Student: The target is a DNA-directed RNA polymerase sigma-70 factor from Emticicia, possibly one domain of it. Its sequence is: MEVVEDCLKGKESAMKKFYEHFHGFALSVCLSYCENRDDALEIMNDGFLKVFKSLDKIENIERIKPWLRRIMINVAIDHFRKNIKNQTTQLPENIIETNFGDTSVYAQLSSEDIMKAVQSLPTNYRLVFNLYAIEGYSHKEIGEMLNMAESTSRANLSLANGLLREKLRKML

The starting design is an 80-residue minibinder: SDDDYEKRYYFLEYGLSLIAAKYFVILLDFPKEKREEVYEKIKDEIKEQLKEKYEKYGFEFSEDDESYKKQIKKIKRVFD

Co-folded model of the target and the binder:
């Protein structure tokens, strides 16, 4: 891709073009890792700096989207890693379990509703939920990425799920 | 045009993964042995929710689309 080659040469116009092309994608990736848009923009911009320093390492330009996504995720992890703690939160006693057969209620929730609920999670639960449920990593991989036990990753997902169900129900 | 198409597809993929995450949350709260049964009861709803995202961003829906199959696979991880 010509714009990638121009970015490697340090051409400012090509870097702007690249940023403008991928900005929406990169921001959407970062939003679910952050409490708010300002933090997401900071992480995204840090991610683009690393992208521009690493463009010469991409082996297949057709794989640029998953490569870019991985860089954004790693920047988000690095940003929040030192603040990761096991938070003791009781799972909500949730009435959703009592009405299993009425699944049509959840059709009312939009993608934006899910995003807001994820953003409202405490940091360690938000990271584990994103890595497991959104990105598809195993609990073993998450444990390595976040420097936590595999069992801690499982527990954090369970707690994240309970919190999300409570938040999603309140949006109904 | 190609730029617009790619941008819309990026938003489609992200929207699909959020909908998949919603149903992942719902299904994970059931006992493991019940999750497959629950999935079978709601799988048409899941498909319609994902299909609506394709239509929202101006894409034709197909069950053979790799992005759709990826999201169904992610939801089914609750069976593990």
């Amino acid at each position: 891709m010509e714009v990638v080659e121009d970015c490697l040469k340090g051409k400012e116009s090509a870097m702007k073009k690249f940023y403008e092309h991928f900005h929406g994608f990169a921001l959407s990736v970062c939003l679910s890792y952050c409490e708010n848009r300002d933090d997401a923009l900071e992480i995204m911009n840090d991610g683009f700096l690393k992208v521009f320093k690493s463009l010469d390492k991409i082996e297949n330009i057709e794989r640029i989207k998953p490569w870019l996504r991985r860089i954004m995720i790693n920047v988000a992890i690095d940003h929040f890693r030192k603040n990761i703690k096991n938070q003791t939160t009781q799972l909500p006693e949730n009435i959703i379990e009592t009405n299993f057969g009425d699944t049509s209620v959840y059709a009312q929730l939009s993608s934006e509703d899910i995003m807001k609920a994820v953003q409202s999670l405490p940091t360690n639960y938000r990271l584990v939920f994103n890595l497991y449920a959104i990105e598809g990593y195993s609990h073993k991989e998450i444990g390595e990425m976040l420097n936590m036990a595999e069992s801690t990753s499982r527990a954090n997902l369970s707690l994240a799920n309970g919190l999300l169900r409570e938040k999603l129900r309140k949006m109904l | 045009s190609d730029d617009d198409y790619e941008k819309r597809y990026y938003f489609l993929e992200y929207g699909l993964s959020l909908i998949a995450a919603k149903y992942f949350v719902i299904l994970l709260d059931f006992p493991k042995e019940k999750r497959e049964e629950v999935y079978e009861k709601i799988k048409d709803e899941i498909k319609e929710q994902l299909k609506e995202k394709y239509e929202k961003y101006g894409f034709e829906f197909s069950e053979d689309d790799e992005s759709y199959k990826k999201q169904i696979k992610k939801i089914k991880r609750v069976f593990d």

What is the site like?

Tutor: It is mostly helical. The binder's first helix runs from target H21 and F25, past S111, I114 and M115, to F129 and R165, and its other helices add contacts. Every structure and binding verdict here comes from computation, not experiment.

Student: How would binding shift if the binder took on Y10→S?

Tutor: It is predicted to strengthen greatly, so this candidate becomes the parent, the design we build on. In helix 1, tyrosine lies against target F22, F25 and K65, while serine touches only F25. Binder E6 trades its hydrogen bond to target H21 for a salt bridge with K65. Removing the ring may make room for that pairing.

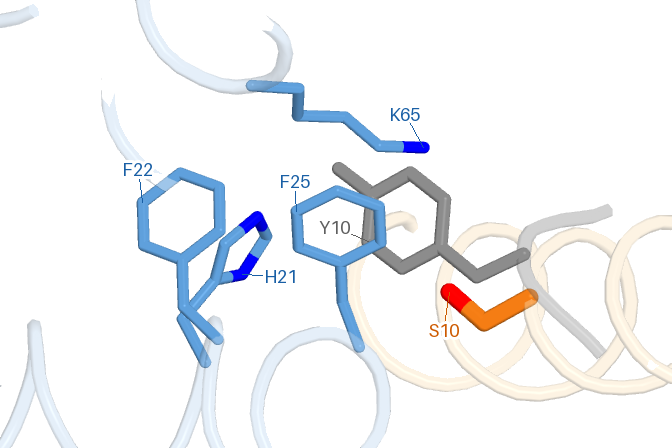
Y10→S near target H21, F22, F25 and K65, with the old side chain gray, the new one orange and target residues blue. Here and below, any dashes link polar atoms that lie close in one sampled model; the text goes by what most predictions agree on, which may be fewer bonds.

Student: Could K74→F give the binder a tighter hold?

Tutor: No, a much looser hold is predicted, and the parent stays. In helix 3, lysine touches target I134 and hydrogen-bonds to its backbone. With phenylalanine the binder cannot be placed reliably, so contacts cannot explain the drop.

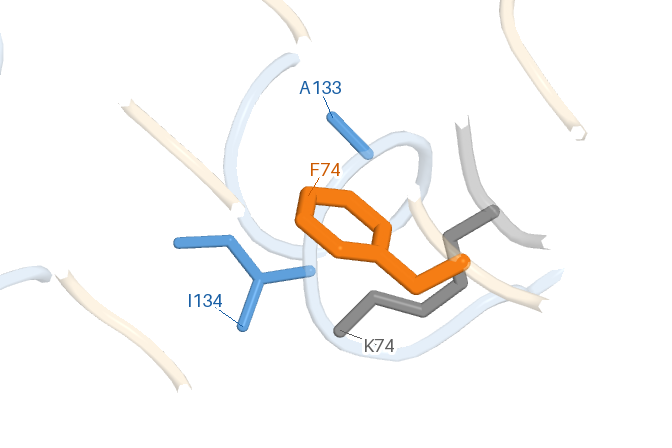
K74→F beside target A133 and I134.

Student: Is K53→E an improvement or a regression over the parent?

Tutor: A large predicted improvement, and it is carried forward. Both side chains hydrogen-bond from helix 2 to target S111, which binder I19 now touches too. Binder K22 and R77 each lose some contact. The charge reversal may suit the neighboring binder lysines, but the contacts alone hardly explain so large a gain.

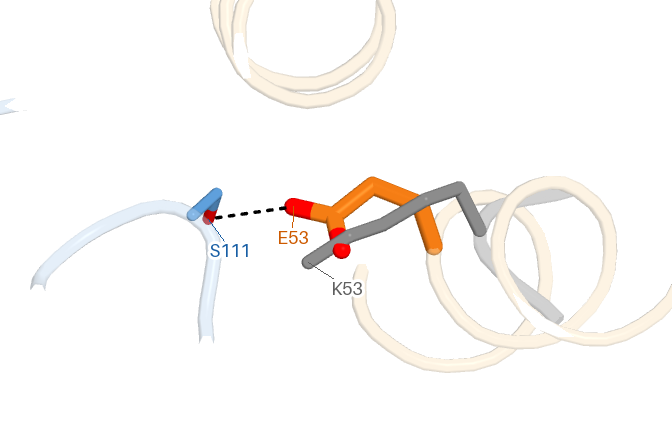
K53→E beside target S111.

Student: Does A21→L make this a weaker binder?

Tutor: Yes, much weaker in the prediction, so alanine stays. From helix 1 it rests against target F129. Leucine also reaches I114 and M115, but the binder shifts, losing contacts from its D3, S10 and Y14. The space probably suits a small side chain, with extra bulk displacing the helix.

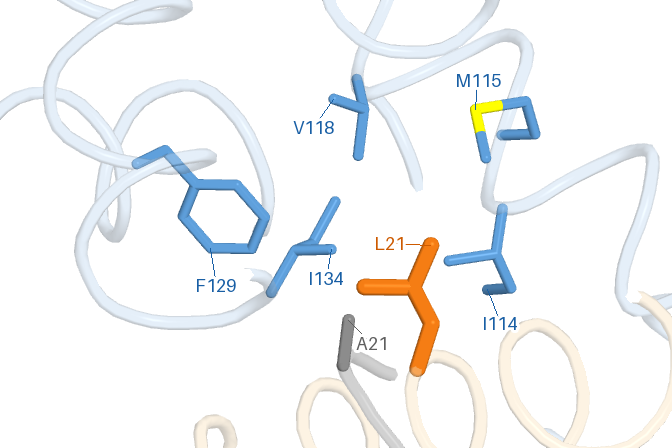
A21→L among target I114, M115 and F129.

Student: How would binding shift with D3→S?

Tutor: It is not expected to shift, and the parent stands. Aspartate, early in helix 1, hydrogen-bonds to target H21, while serine finds no lasting partner. That bond appears dispensable.

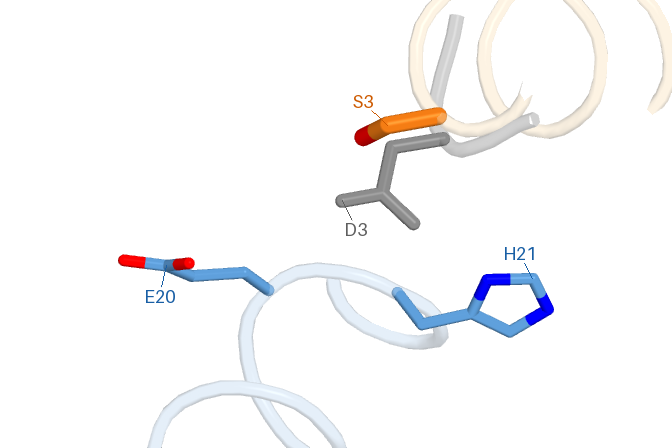
D3→S near target E20 and H21.

Student: Could K74→F tighten the hold of the current parent?

Tutor: No, the predicted hold stays similar, and lysine remains. The ring leaves target I134 for Y132 and A133, while binder F11 gains contacts and F24 and V25 lose some. This mutation fares far worse before K53→E is present, so its effect may depend on the background.

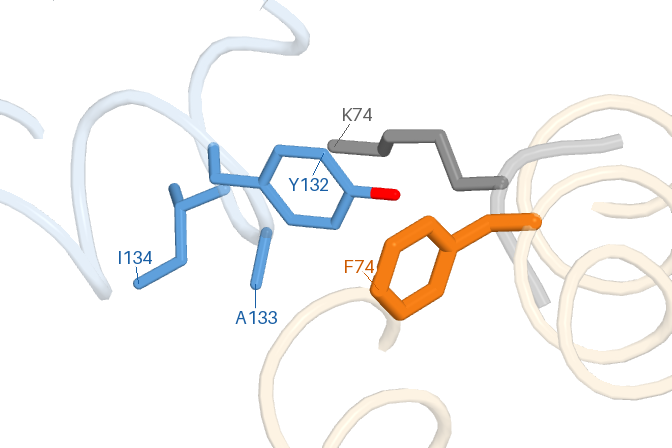
K74→F beside target Y132, A133 and I134.

Student: In terms of binding, is Y14→L an improvement or a regression?

Tutor: A predicted improvement, making this the new parent. In helix 1, tyrosine touches target S28, L31 and M115. Leucine keeps S28 and M115, and binder F11 now reaches target G24 and L27, though binder V25 loses target N161. A smaller hydrophobic side chain may let this stretch of helix settle better.

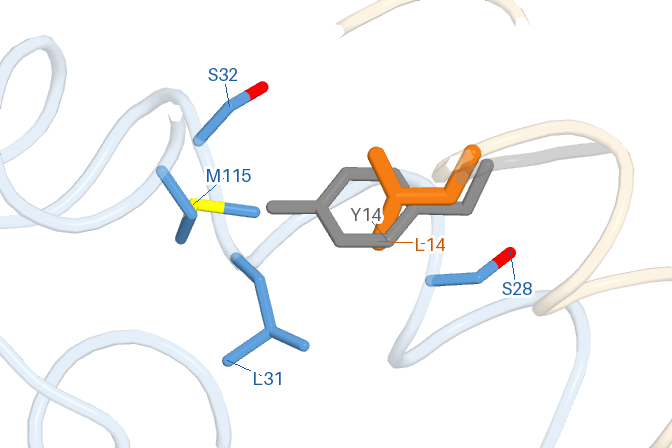
Y14→L among target S28, L31 and M115.

Student: Can you tell me if E6→S weakens the binder?

Tutor: Not weaker, just equivalent by prediction, so the parent is unchanged. Glutamate in helix 1 touches target H21 and forms the salt bridge with K65, whereas serine only grazes K65. That argues against the bridge as the main reason for the gain from Y10→S.

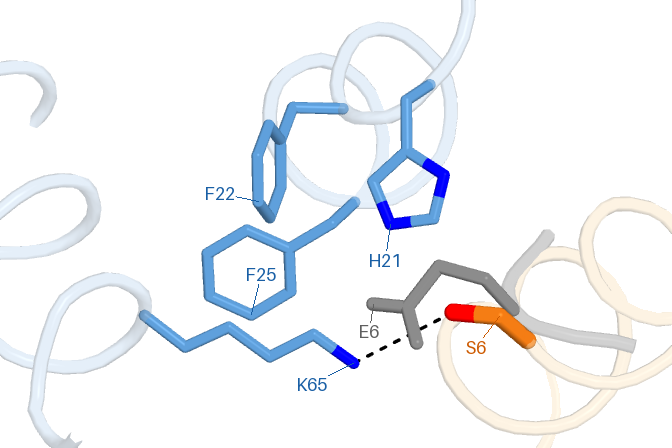
E6→S near target H21 and K65.

Student: What would F11→Y do to binding?

Tutor: Probably nothing, the prediction says, and it is not kept. Both rings extend from helix 1 to target G24, S28 and L31. Tyrosine loses target L27, and its hydroxyl gains no hydrogen bond across the interface.

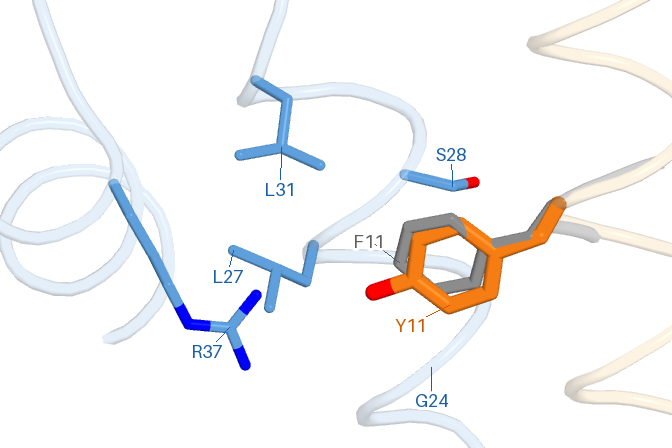
F11→Y among target G24, L27, S28 and L31.

Student: Could D2→N give a tighter hold?

Tutor: No, the modelled hold stays similar, and the parent remains. At the start of helix 1, aspartate just brushes target H21 and asparagine has no consistent contact, so there seems little at stake.

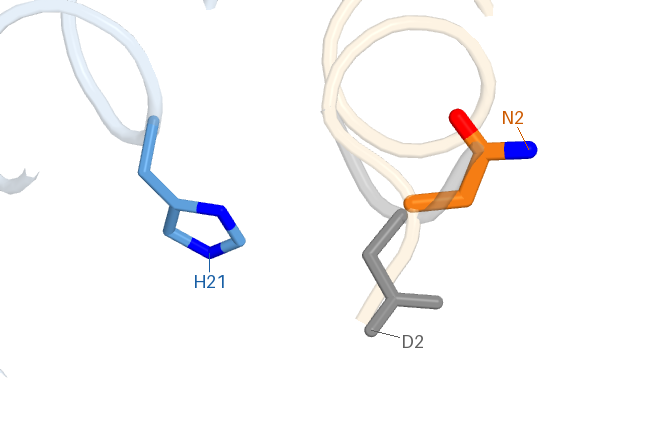
D2→N near target H21.

Student: Is the K22→E candidate an improvement or a regression?

Tutor: A large predicted regression, so lysine stays. From helix 1 it hydrogen-bonds to the backbone of target Y106 and L109 and lies against Y106 and I114. Glutamate cannot donate hydrogen bonds to backbone carbonyls, a plausible cause, although this candidate yields no dependable structure to inspect.

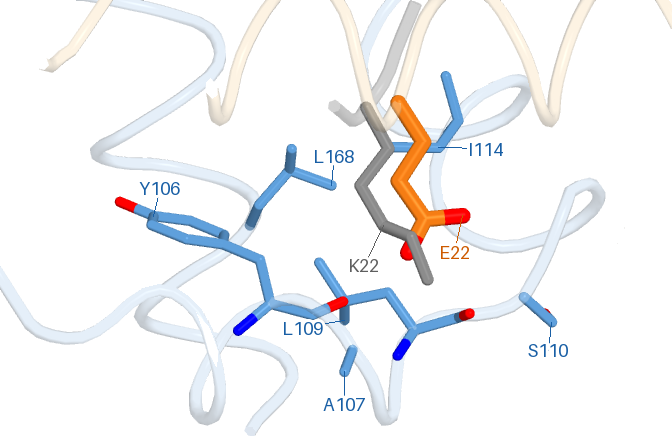
K22→E near target Y106, L109 and I114.

Student: I wonder whether Y57→F makes the binder weaker.

Tutor: Not weaker, just equivalent as computed, and we keep the parent. Tyrosine in helix 2 only skims target E112, and without the hydroxyl even that contact fades, apparently at little cost.

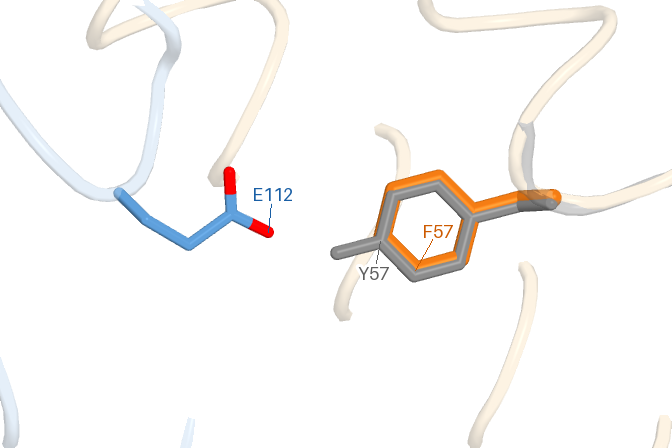
Y57→F near target E112.

Student: How would binding respond to E53→Q?

Tutor: It is predicted to hold level, so glutamate stays. Glutamine keeps the hydrogen bond to target S111, although binder K56 loses its own. A negative charge therefore seems unnecessary, and the gain from K53→E may owe more to removing lysine.

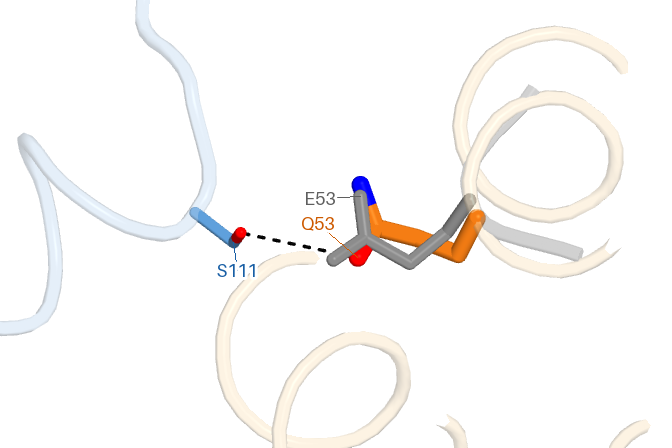
E53→Q beside target S111.

Student: Could Y57→H tighten the hold?

Tutor: No, a similar hold is expected, and tyrosine remains. Like phenylalanine, histidine gives up the faint contact with target E112, which suggests this position is peripheral.

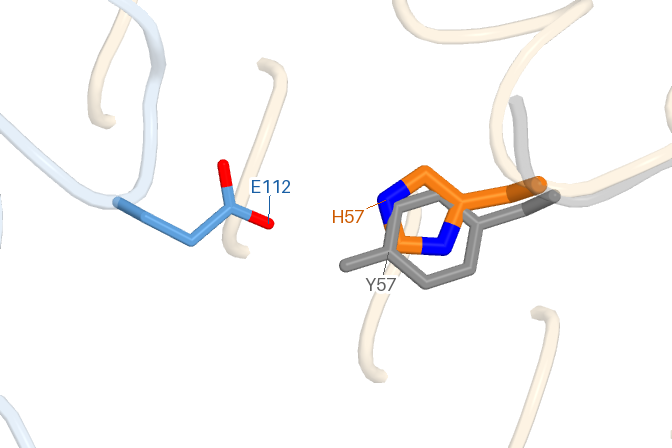
Y57→H near target E112.

Student: Does L28→D improve on the parent or fall behind it?

Tutor: Neither; it is predicted to perform on par and is not adopted. Leucine, late in helix 1, touches target N161. Aspartate adds a hydrogen bond there and a salt bridge to target R165, while binder F24 loses target A133. The cost of stripping water from a charged group may offset the new bonds.

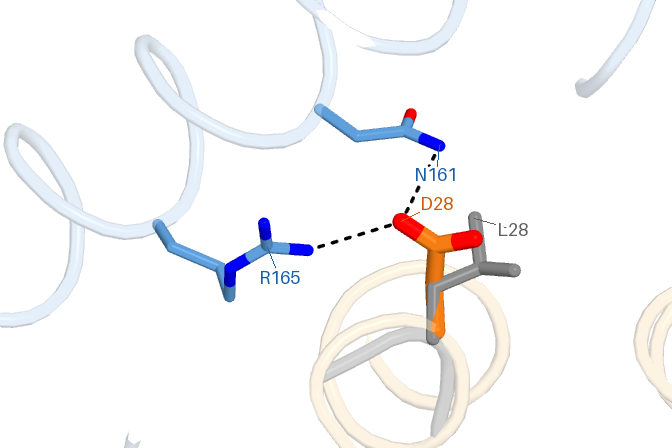
L28→D beside target N161 and R165.

Student: Would R77→V make this a weaker binder?

Tutor: Not weaker, just equivalent in the model, so the parent stands. Arginine reaches from helix 3 to hydrogen-bond with the backbone of target Y132, G136 and Y137, while valine scarcely meets Y132. New hydrogen bonds from binder V25 to target R165 and binder K74 to target A133 may compensate, or arginine's bonds may simply be worth little.

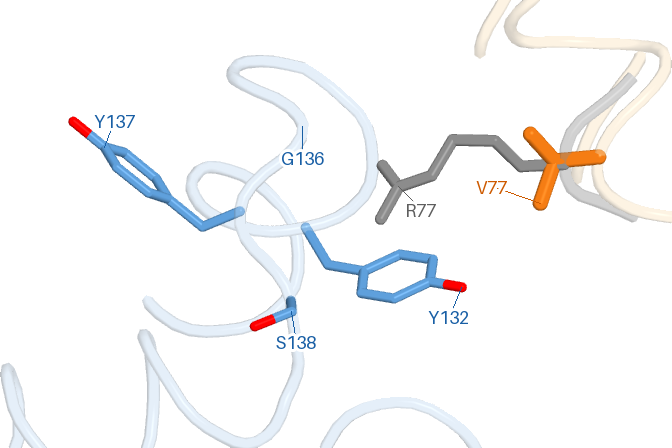
R77→V near target Y132, G136 and Y137.

Student: How would binding shift if the binder took on E6→L?

Tutor: No shift is predicted, and glutamate stays. Leucine gives up the salt bridge but still touches target H21 and K65, and adds F22 and F25. Since serine also performs on par, neither charge nor hydrophobic contact seems decisive here.

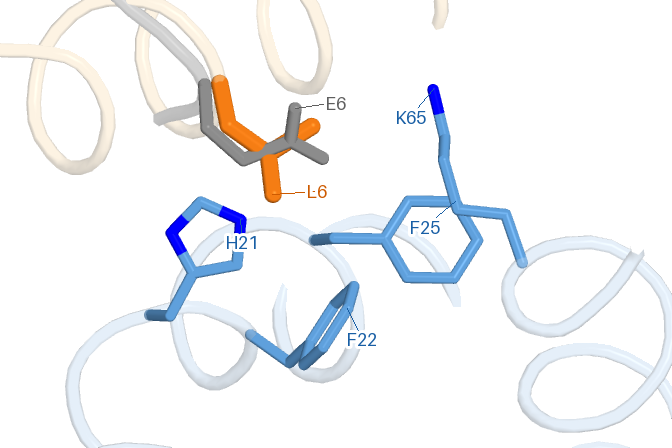
E6→L among target H21, F22, F25 and K65.

Student: Could K74→A give a tighter hold?

Tutor: No, the computed hold stays similar, and the parent is retained. Alanine loses the contacts with target I134, and binder R77 loses its hydrogen bond to target G136. Lysine's backbone bond appears optional in this parent.

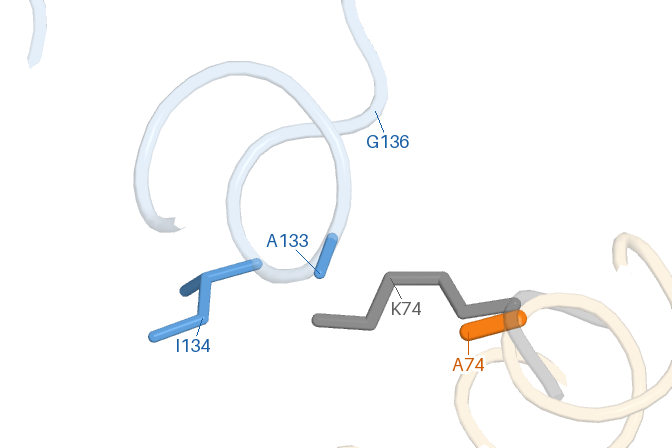
K74→A near target A133, I134 and G136.

Student: Which design comes out best overall?

Tutor: The one carrying Y10→S + K53→E + Y14→L. It is predicted to bind far better than the start, with a confidently modelled interface. Its sequence is: SDDDYEKRYSFLELGLSLIAAKYFVILLDFPKEKREEVYEKIKDEIKEQLKEEYEKYGFEFSEDDESYKKQIKKIKRVFD

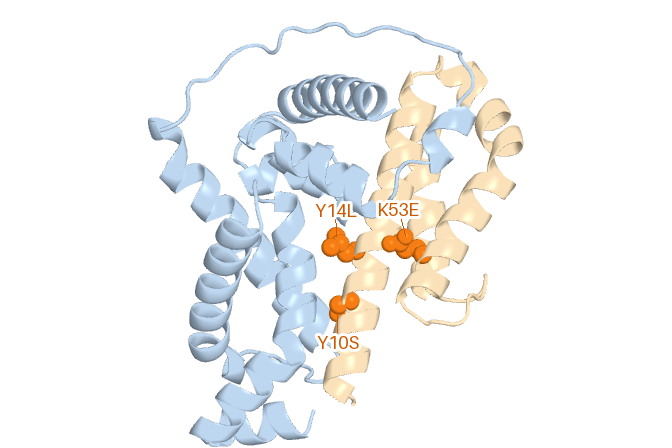
The final complex, with the target pale blue, the binder pale orange and the side chains that differ from the start as orange spheres.

Student: So what does this target want from a binder?

Tutor: The predictions favor a first helix with a mostly hydrophobic face and limited bulk at particular spots. Serine outperforms tyrosine at binder position 10, beside target F25. Leucine outperforms tyrosine at 14, against target S28 and M115, and alanine outperforms leucine at 21, against target F129. At 11, either phenylalanine or tyrosine serves. Binder L18, F24 and V25 extend that face, and D29 pairs with target R165, though no mutation tests their importance.

Among polar residues, the predictions favor lysine at binder position 22, donating hydrogen bonds to the backbone of target Y106 and L109, and glutamate or glutamine at 53, facing target S111. Binder positions 2, 3, 6, 28, 57 and 77 tolerate the replacements tried, one at a time, without benefit. So does 74 once E53 is present.

They disfavor glutamate at 22, extra bulk at 21, and phenylalanine at 74 in the design that still has K53. Extra contacts alone are a poor guide: against this target, predicted binding seems to depend more on side chains that let the whole helix sit well.